# Reading a binder interface on a bacterial transcriptional regulator

A lone tyrosine is the only aromatic residue in this largely helical site on a bacterial transcriptional regulator. Here it faces a 92-residue minibinder.

Target sequence: MKDIDTKKSSITRLRKIEGQIKGIQRMVEEDKYCADILTQIVAAKSALNKVGGIILENYTKNCIKKDIIEGKDSEEAIQNLINIIIKYNN

Starting binder: SPNAGLTKEQVKEYEKQIKKVVKEQKKMAKEIRKKLKKVKNKKVRAKILELFDYTQDNVKRILKDEGISSLARLGDLEFMSHLYTAALILVN

The two are predicted to dock like this:
């Protein structure tokens, strides 16, 4: 594992998000107001964005560090990282 | 209404946080442009610029989007801050 603090923080945050999603499921089942449900959906999306950002930053740092340690050309690793971010980030 | 489900106090607080995030993004953008000129590898420089431009374009789109709540706008901008941070890491 490349960064245990990032892994633990991400898992803890994801567990909170799982609880948020289960709460949203209950709100839908109980016919809560649409605006209240949508607000909770947005809150869960915001929490996912925070986890995604933390993982992305850690991946960027580890990508650069790994290439330096292993003597790989950092050009290719940086290009691949940026391609992944742009191509698949919606 | 895009802010339906939010109190006026919540909207005001989210708008305050949005302004803070945008201000920090402008600082990161300025630093990225400055250090990007010092990246000697032309292919790496071009790729980092691609990430930077992608991020700037998305920030502009998010700020113009009148169809999302202040909470949604803040969350989307916070993700863009992580993309700026990634670009800043790469130019250092």

All structures and binding effects below come from computer prediction, not from experiments. Each design makes one or two swaps in the reference, the best binder so far, and is compared with it.

## Design 1: K64S+T85V

Is binding to the target preserved in the K64S+T85V variant?

Result: Preserved and improved, the prediction says. Binder position 64, in helix 2, has no lasting target contact as lysine or serine. In helix 3, Val85 rests against target Glu57 as Thr85 does, with a methyl replacing the hydroxyl. That may suit the glutamate's nonpolar stem, but neither swap can be credited alone. Both are carried forward in the new reference.

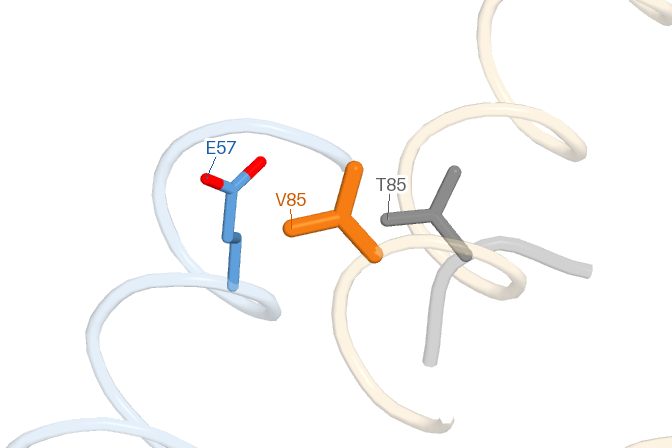
T85V beside target Glu57, with the old side chain gray, the new one orange and target residues blue. Throughout, dashed lines are the polar contacts of just the one model drawn; some don't hold up in repeat predictions, and the text doesn't count them.

## Design 2: E78N+V85F

What verdict would you give E78N+V85F for binding the target?

Result: Unfavourable; predicted binding goes down. Binder Glu78, in helix 3, forms a salt bridge with target Lys50, which neutral Asn78 gives up. The binder's Phe85 still lies against target Glu57. The lost charge pair, the bulky ring or both may be responsible. The reference stands.

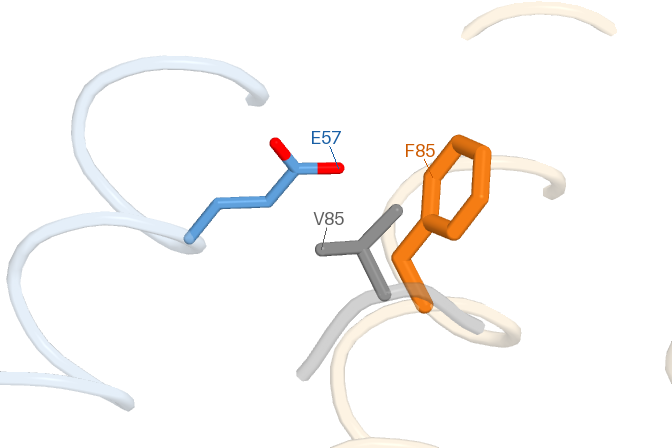
V85F beside target Glu57.

## Design 3: A4G+A86P

Is A4G+A86P deleterious to binding of the target?

Result: Yes, it is predicted to be deleterious. The binder's loop residue Ala4 makes a backbone hydrogen bond to target Thr39, which disappears with the more flexible glycine. In helix 3, Pro86 keeps alanine's contact with target Thr60 and adds target Leu56 and Ile85. Proline disrupts helical hydrogen bonding, which may outweigh that gain, though the two effects cannot be separated. Neither swap is kept.

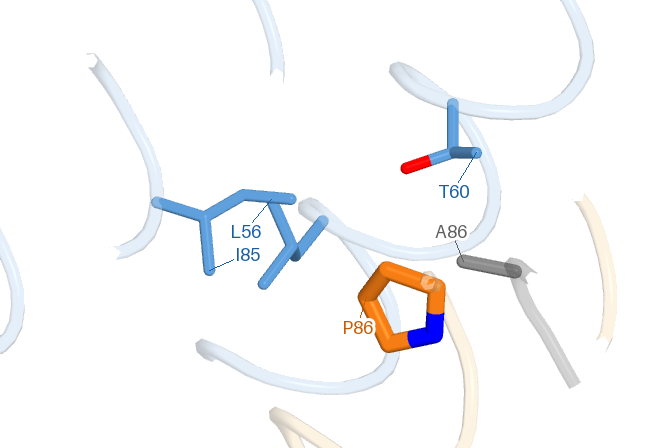
A86P with target Leu56, Thr60 and Ile85.

## Design 4: Y54F

How would you describe the impact of Y54F on binding?

Result: Negative, according to the prediction. Binder Tyr54, in helix 2, leans on target Ile85 and Ile86 and hydrogen-bonds to target Asn89. Phenylalanine touches Ile86 and Asn89 but loses Ile85 and, lacking a hydroxyl, the hydrogen bond. The hydroxyl therefore seems useful, and the reference keeps tyrosine.

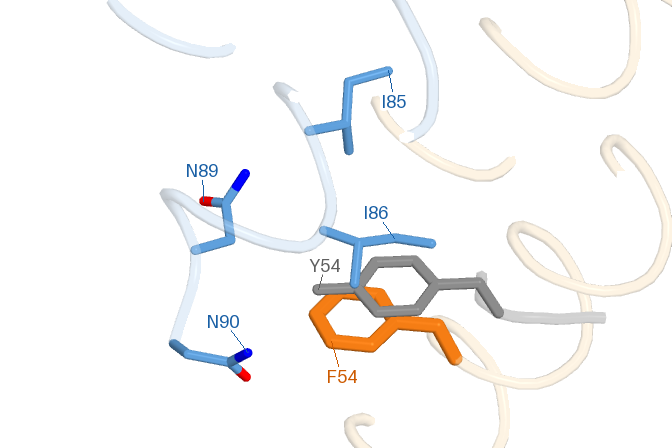
Y54F with target Ile85, Ile86, Asn89 and Asn90.

## Design 5: Y54H

With Y54H, does the binder become less sticky toward the target?

Result: Yes, it is expected to be less sticky. Binder His54 retains the hydrogen bond to target Asn89 and the contact with target Ile86, but no longer reaches target Ile85. The bond alone appears insufficient, perhaps because a smaller, more polar ring covers the isoleucines less well. The swap is dropped.

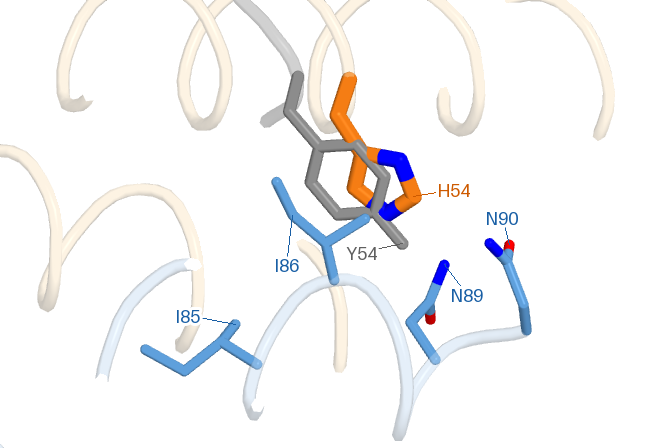
Y54H with target Ile85, Ile86, Asn89 and Asn90.

## Design 6: Y54W

Does the Y54W variant preserve binding to the target?

Result: No, modelled binding is reduced. Binder Trp54 covers target Ile85 and Ile86 and touches target Asn89, but without a hydrogen bond. Taken together, the three ring swaps suggest that this position needs both nonpolar coverage and a well-placed polar group. Tyrosine offers both and stays.

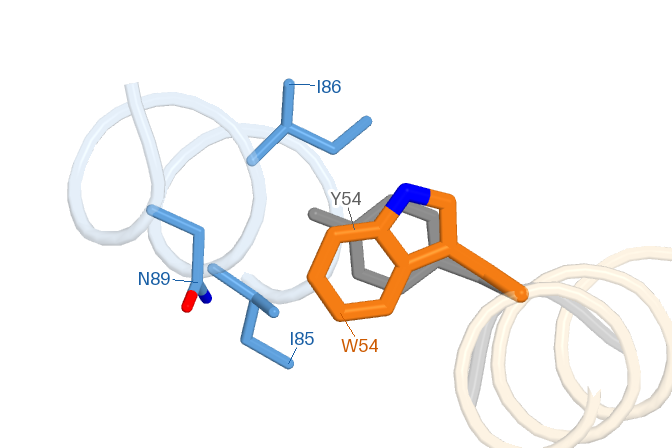
Y54W with target Ile85, Ile86 and Asn89.

## Design 7: A72G

What is your verdict on A72G for binding the target?

Result: Favourable; computed binding goes up. Binder position 72, in helix 3, only grazes target Val42, whether as alanine or glycine. The contacts do not explain the gain. The design becomes the reference, adding A72G to K64S+T85V.

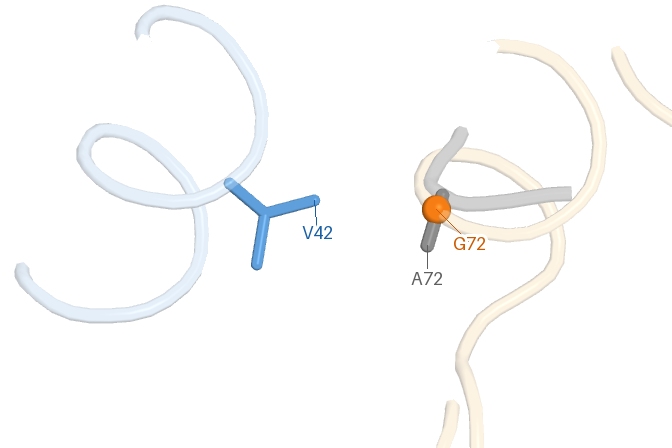
A72G near target Val42.

## Design 8: V85L

Is V85L harmful to binding of the target?

Result: Yes, and the predicted loss is large. Binder Leu85 meets target Glu57 just as valine does, but contacts shift elsewhere. Binder Val44 leaves target Ser74 and binder Ile48 leaves target Ile78, while binder Asp76 gains a hydrogen bond to target Asn49. The longer side chain may change how the binder sits. Valine stays.

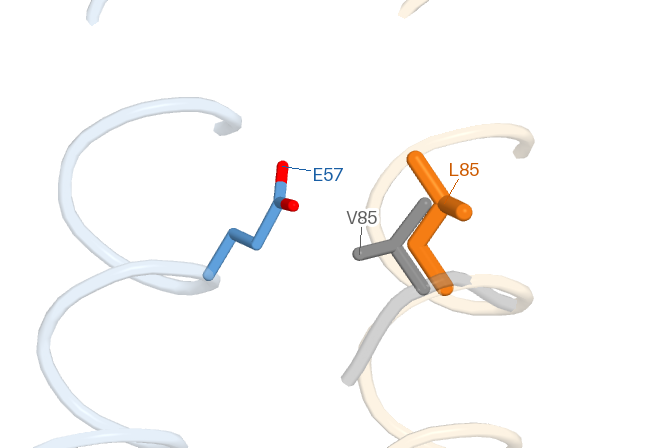
V85L beside target Glu57.

## Design 9: Y54E+V85S

What impact would you expect Y54E+V85S to have on binding?

Result: Strongly negative in the prediction. Binder Glu54 only brushes target Ile86, Asn89 and Asn90, giving up tyrosine's packing and hydrogen bond. The binder's Ser85 remains against target Glu57. A charge is probably a poor partner for the target's isoleucines, but serine may share the blame. The reference is unchanged.

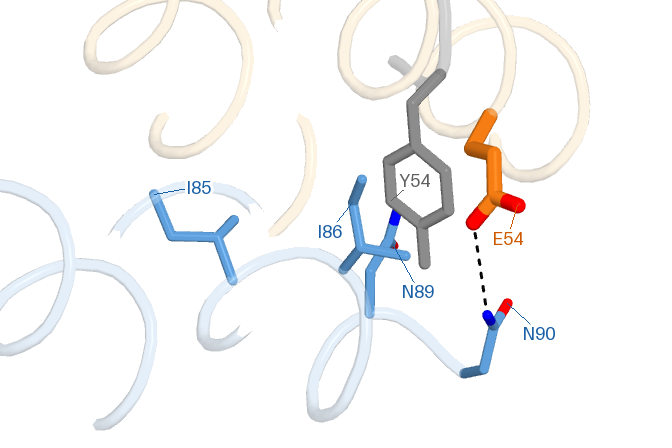
Y54E with target Ile85, Ile86, Asn89 and Asn90.

## Design 10: L71Y

Does L71Y make the binder less sticky toward the target?

Result: Yes, it is modelled as much less sticky. Binder Leu71, in helix 3, nestles against target Val42 and Ala43. Tyrosine keeps Ala43 but trades Val42 for target Ser46. This small nonpolar patch seems to suit leucine better than a long ring with a polar tip, so the swap is set aside.

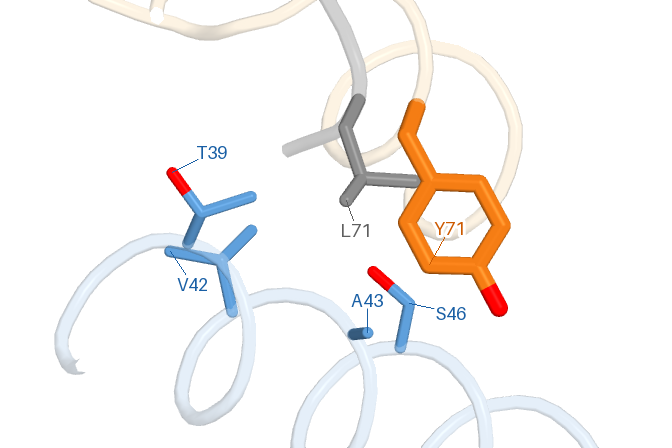
L71Y with target Thr39, Val42, Ala43 and Ser46.

## Design 11: I89E

Is binding to the target preserved with I89E?

Result: No, predicted binding is greatly reduced. Binder Ile89, late in helix 3, lies across target Thr60 and Lys61. Glutamate loses Thr60 and touches Lys61 without forming a salt bridge. Nonpolar packing probably matters more here than the nearby positive charge, and target Glu57 may also repel the new carboxylate. Isoleucine stays.

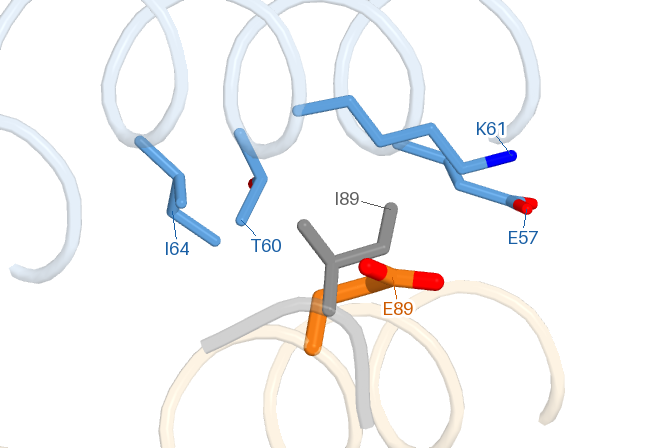
I89E with target Glu57, Thr60, Lys61 and Ile64.

## Design 12: V44I

What verdict would you give V44I for binding the target?

Result: Unfavourable; binding is computed to fall. Binder Val44, in helix 2, touches target Ser74. Isoleucine also reaches target Glu75 and Ile78, but binder Ile48 loses its own contact with Ile78. The extra carbon may simply displace a useful neighbour. The reference holds.

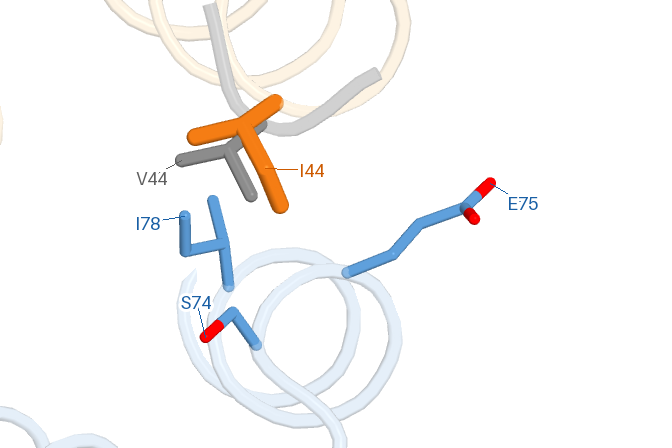
V44I with target Ser74, Glu75 and Ile78.

## Design 13: G72I+H82K

Is G72I+H82K deleterious to binding of the target?

Result: Yes, it is predicted to be severely so. Binder Ile72 turns a glancing contact with target Val42 into packing and adds a backbone hydrogen bond to target Ser46, but binder Leu71 loses target Ala43. Further along helix 3, His82 lies on target Gly53, Ile54 and Glu57, hydrogen-bonding to the last. Lysine makes that bond a salt bridge but loses Ile54. Crowding at 72 or losing the flat ring at 82 could be the cause, and neither swap is kept.

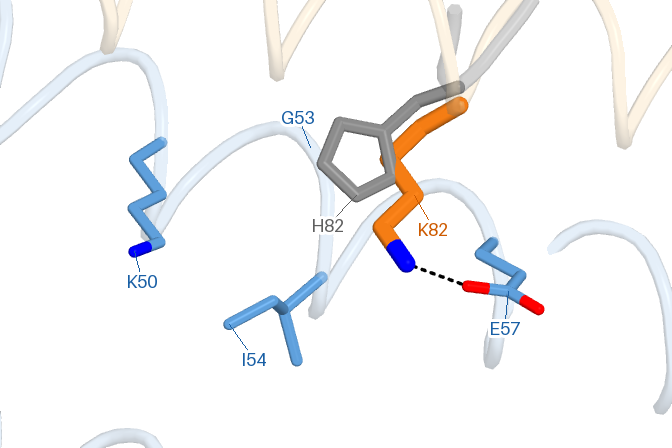
H82K with target Lys50, Gly53, Ile54 and Glu57.

## Design 14: A86V

How would you describe the impact of A86V on binding?

Result: Positive, according to the prediction. Binder Ala86 touches target Thr60, and valine extends that contact to target Leu56 and Glu57. It plausibly fills spare room without proline's cost to the helix. Elsewhere, binder Phe79 gains target Asn89 and binder Ile89 gains target Glu57. Binder Tyr54 loses target Ile85, so that particular contact seems dispensable. A86V joins the reference.

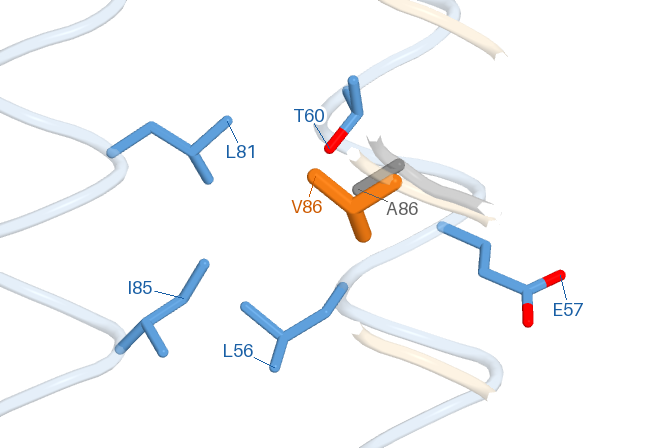
A86V with target Leu56, Glu57, Thr60, Leu81 and Ile85.

## Design 15: F79Y+L90F

With F79Y+L90F, does the binder become less sticky toward the target?

Result: Yes, it is expected to be far less sticky. Binder Phe79, in helix 3, sits among target Asn49, Gly53, Leu56, Tyr88 and Asn89. Tyrosine loses Leu56 and Tyr88 and hydrogen-bonds to Asn89, while binder Asn58 loses its bond to that residue. The binder's Phe90 keeps leucine's contacts with target Thr60 and Ile78 and adds target Ile64, Leu81 and Ile82. Either larger side chain might strain the fit, and both are discarded.

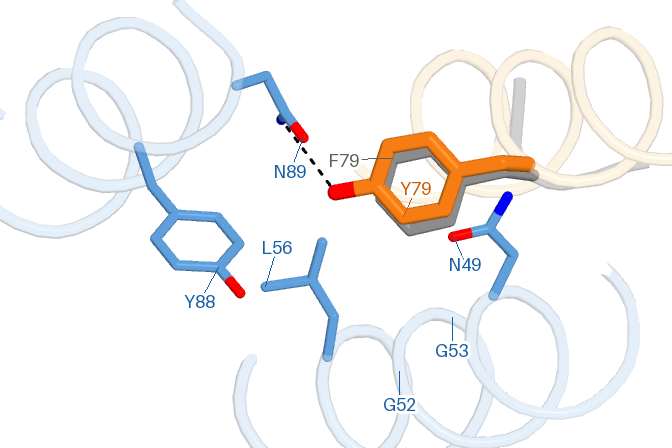
F79Y with target Asn49, Gly52, Gly53, Leu56, Tyr88 and Asn89.

## Design 16: L83T

Is binding to the target preserved in the L83T variant?

Result: No, modelled binding is reduced. Binder position 83, in helix 3, contacts target Ile85 as either leucine or threonine, and binder Val86 now also reaches target Leu81. The contacts show no obvious loss, but a shorter, more polar side chain probably covers isoleucine less well. Leucine stays.

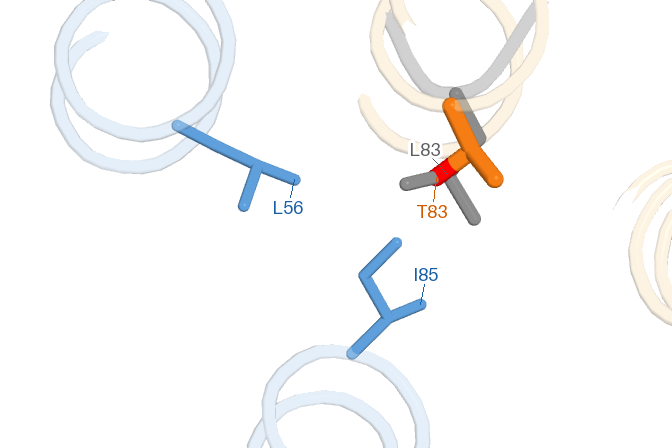
L83T with target Leu56 and Ile85.

## What this target wants from a binder

The best binder is design 14, which carries K64S+A72G+T85V+A86V. It is predicted to bind far better than the starting sequence, with a confidently modelled interface.

Final binder: SPNAGLTKEQVKEYEKQIKKVVKEQKKMAKEIRKKLKKVKNKKVRAKILELFDYTQDNVKRILSDEGISSLGRLGDLEFMSHLYVVALILVN

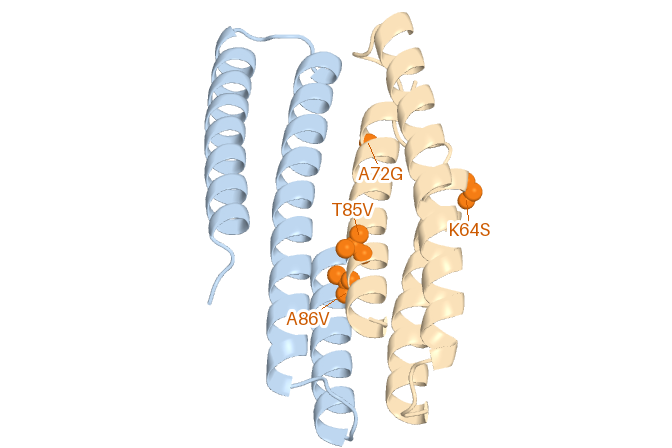
The whole final complex, with the target pale blue, the binder pale orange and the side chains that differ from the start as orange spheres.

The predictions favor closely fitted nonpolar side chains along binder helix 3: Leu71 on target Val42 and Ala43, Leu83 on target Ile85, Val86 on target Leu56 and Thr60, and Ile89 on target Thr60 and Lys61. Beside target Glu57, binder position 85 does better with valine than leucine, and position 72 does better with glycine than alanine. In helix 2, they favor compact Val44 and a Tyr54 that both covers target Ile86 and hydrogen-bonds to target Asn89.

Binder Glu78, Phe79, His82 and Leu90 also look worth keeping, though each is changed only alongside another swap. The same caution applies to avoiding proline at 86.

The predictions argue against a negative charge at binder position 89, a small polar residue at 83, any of the replacements tried for Tyr54, and extra bulk at 44, 71 or 85. Added contacts are no guarantee on this target; what the predictions favor is a side chain that fills the available room and leaves its neighbours well seated.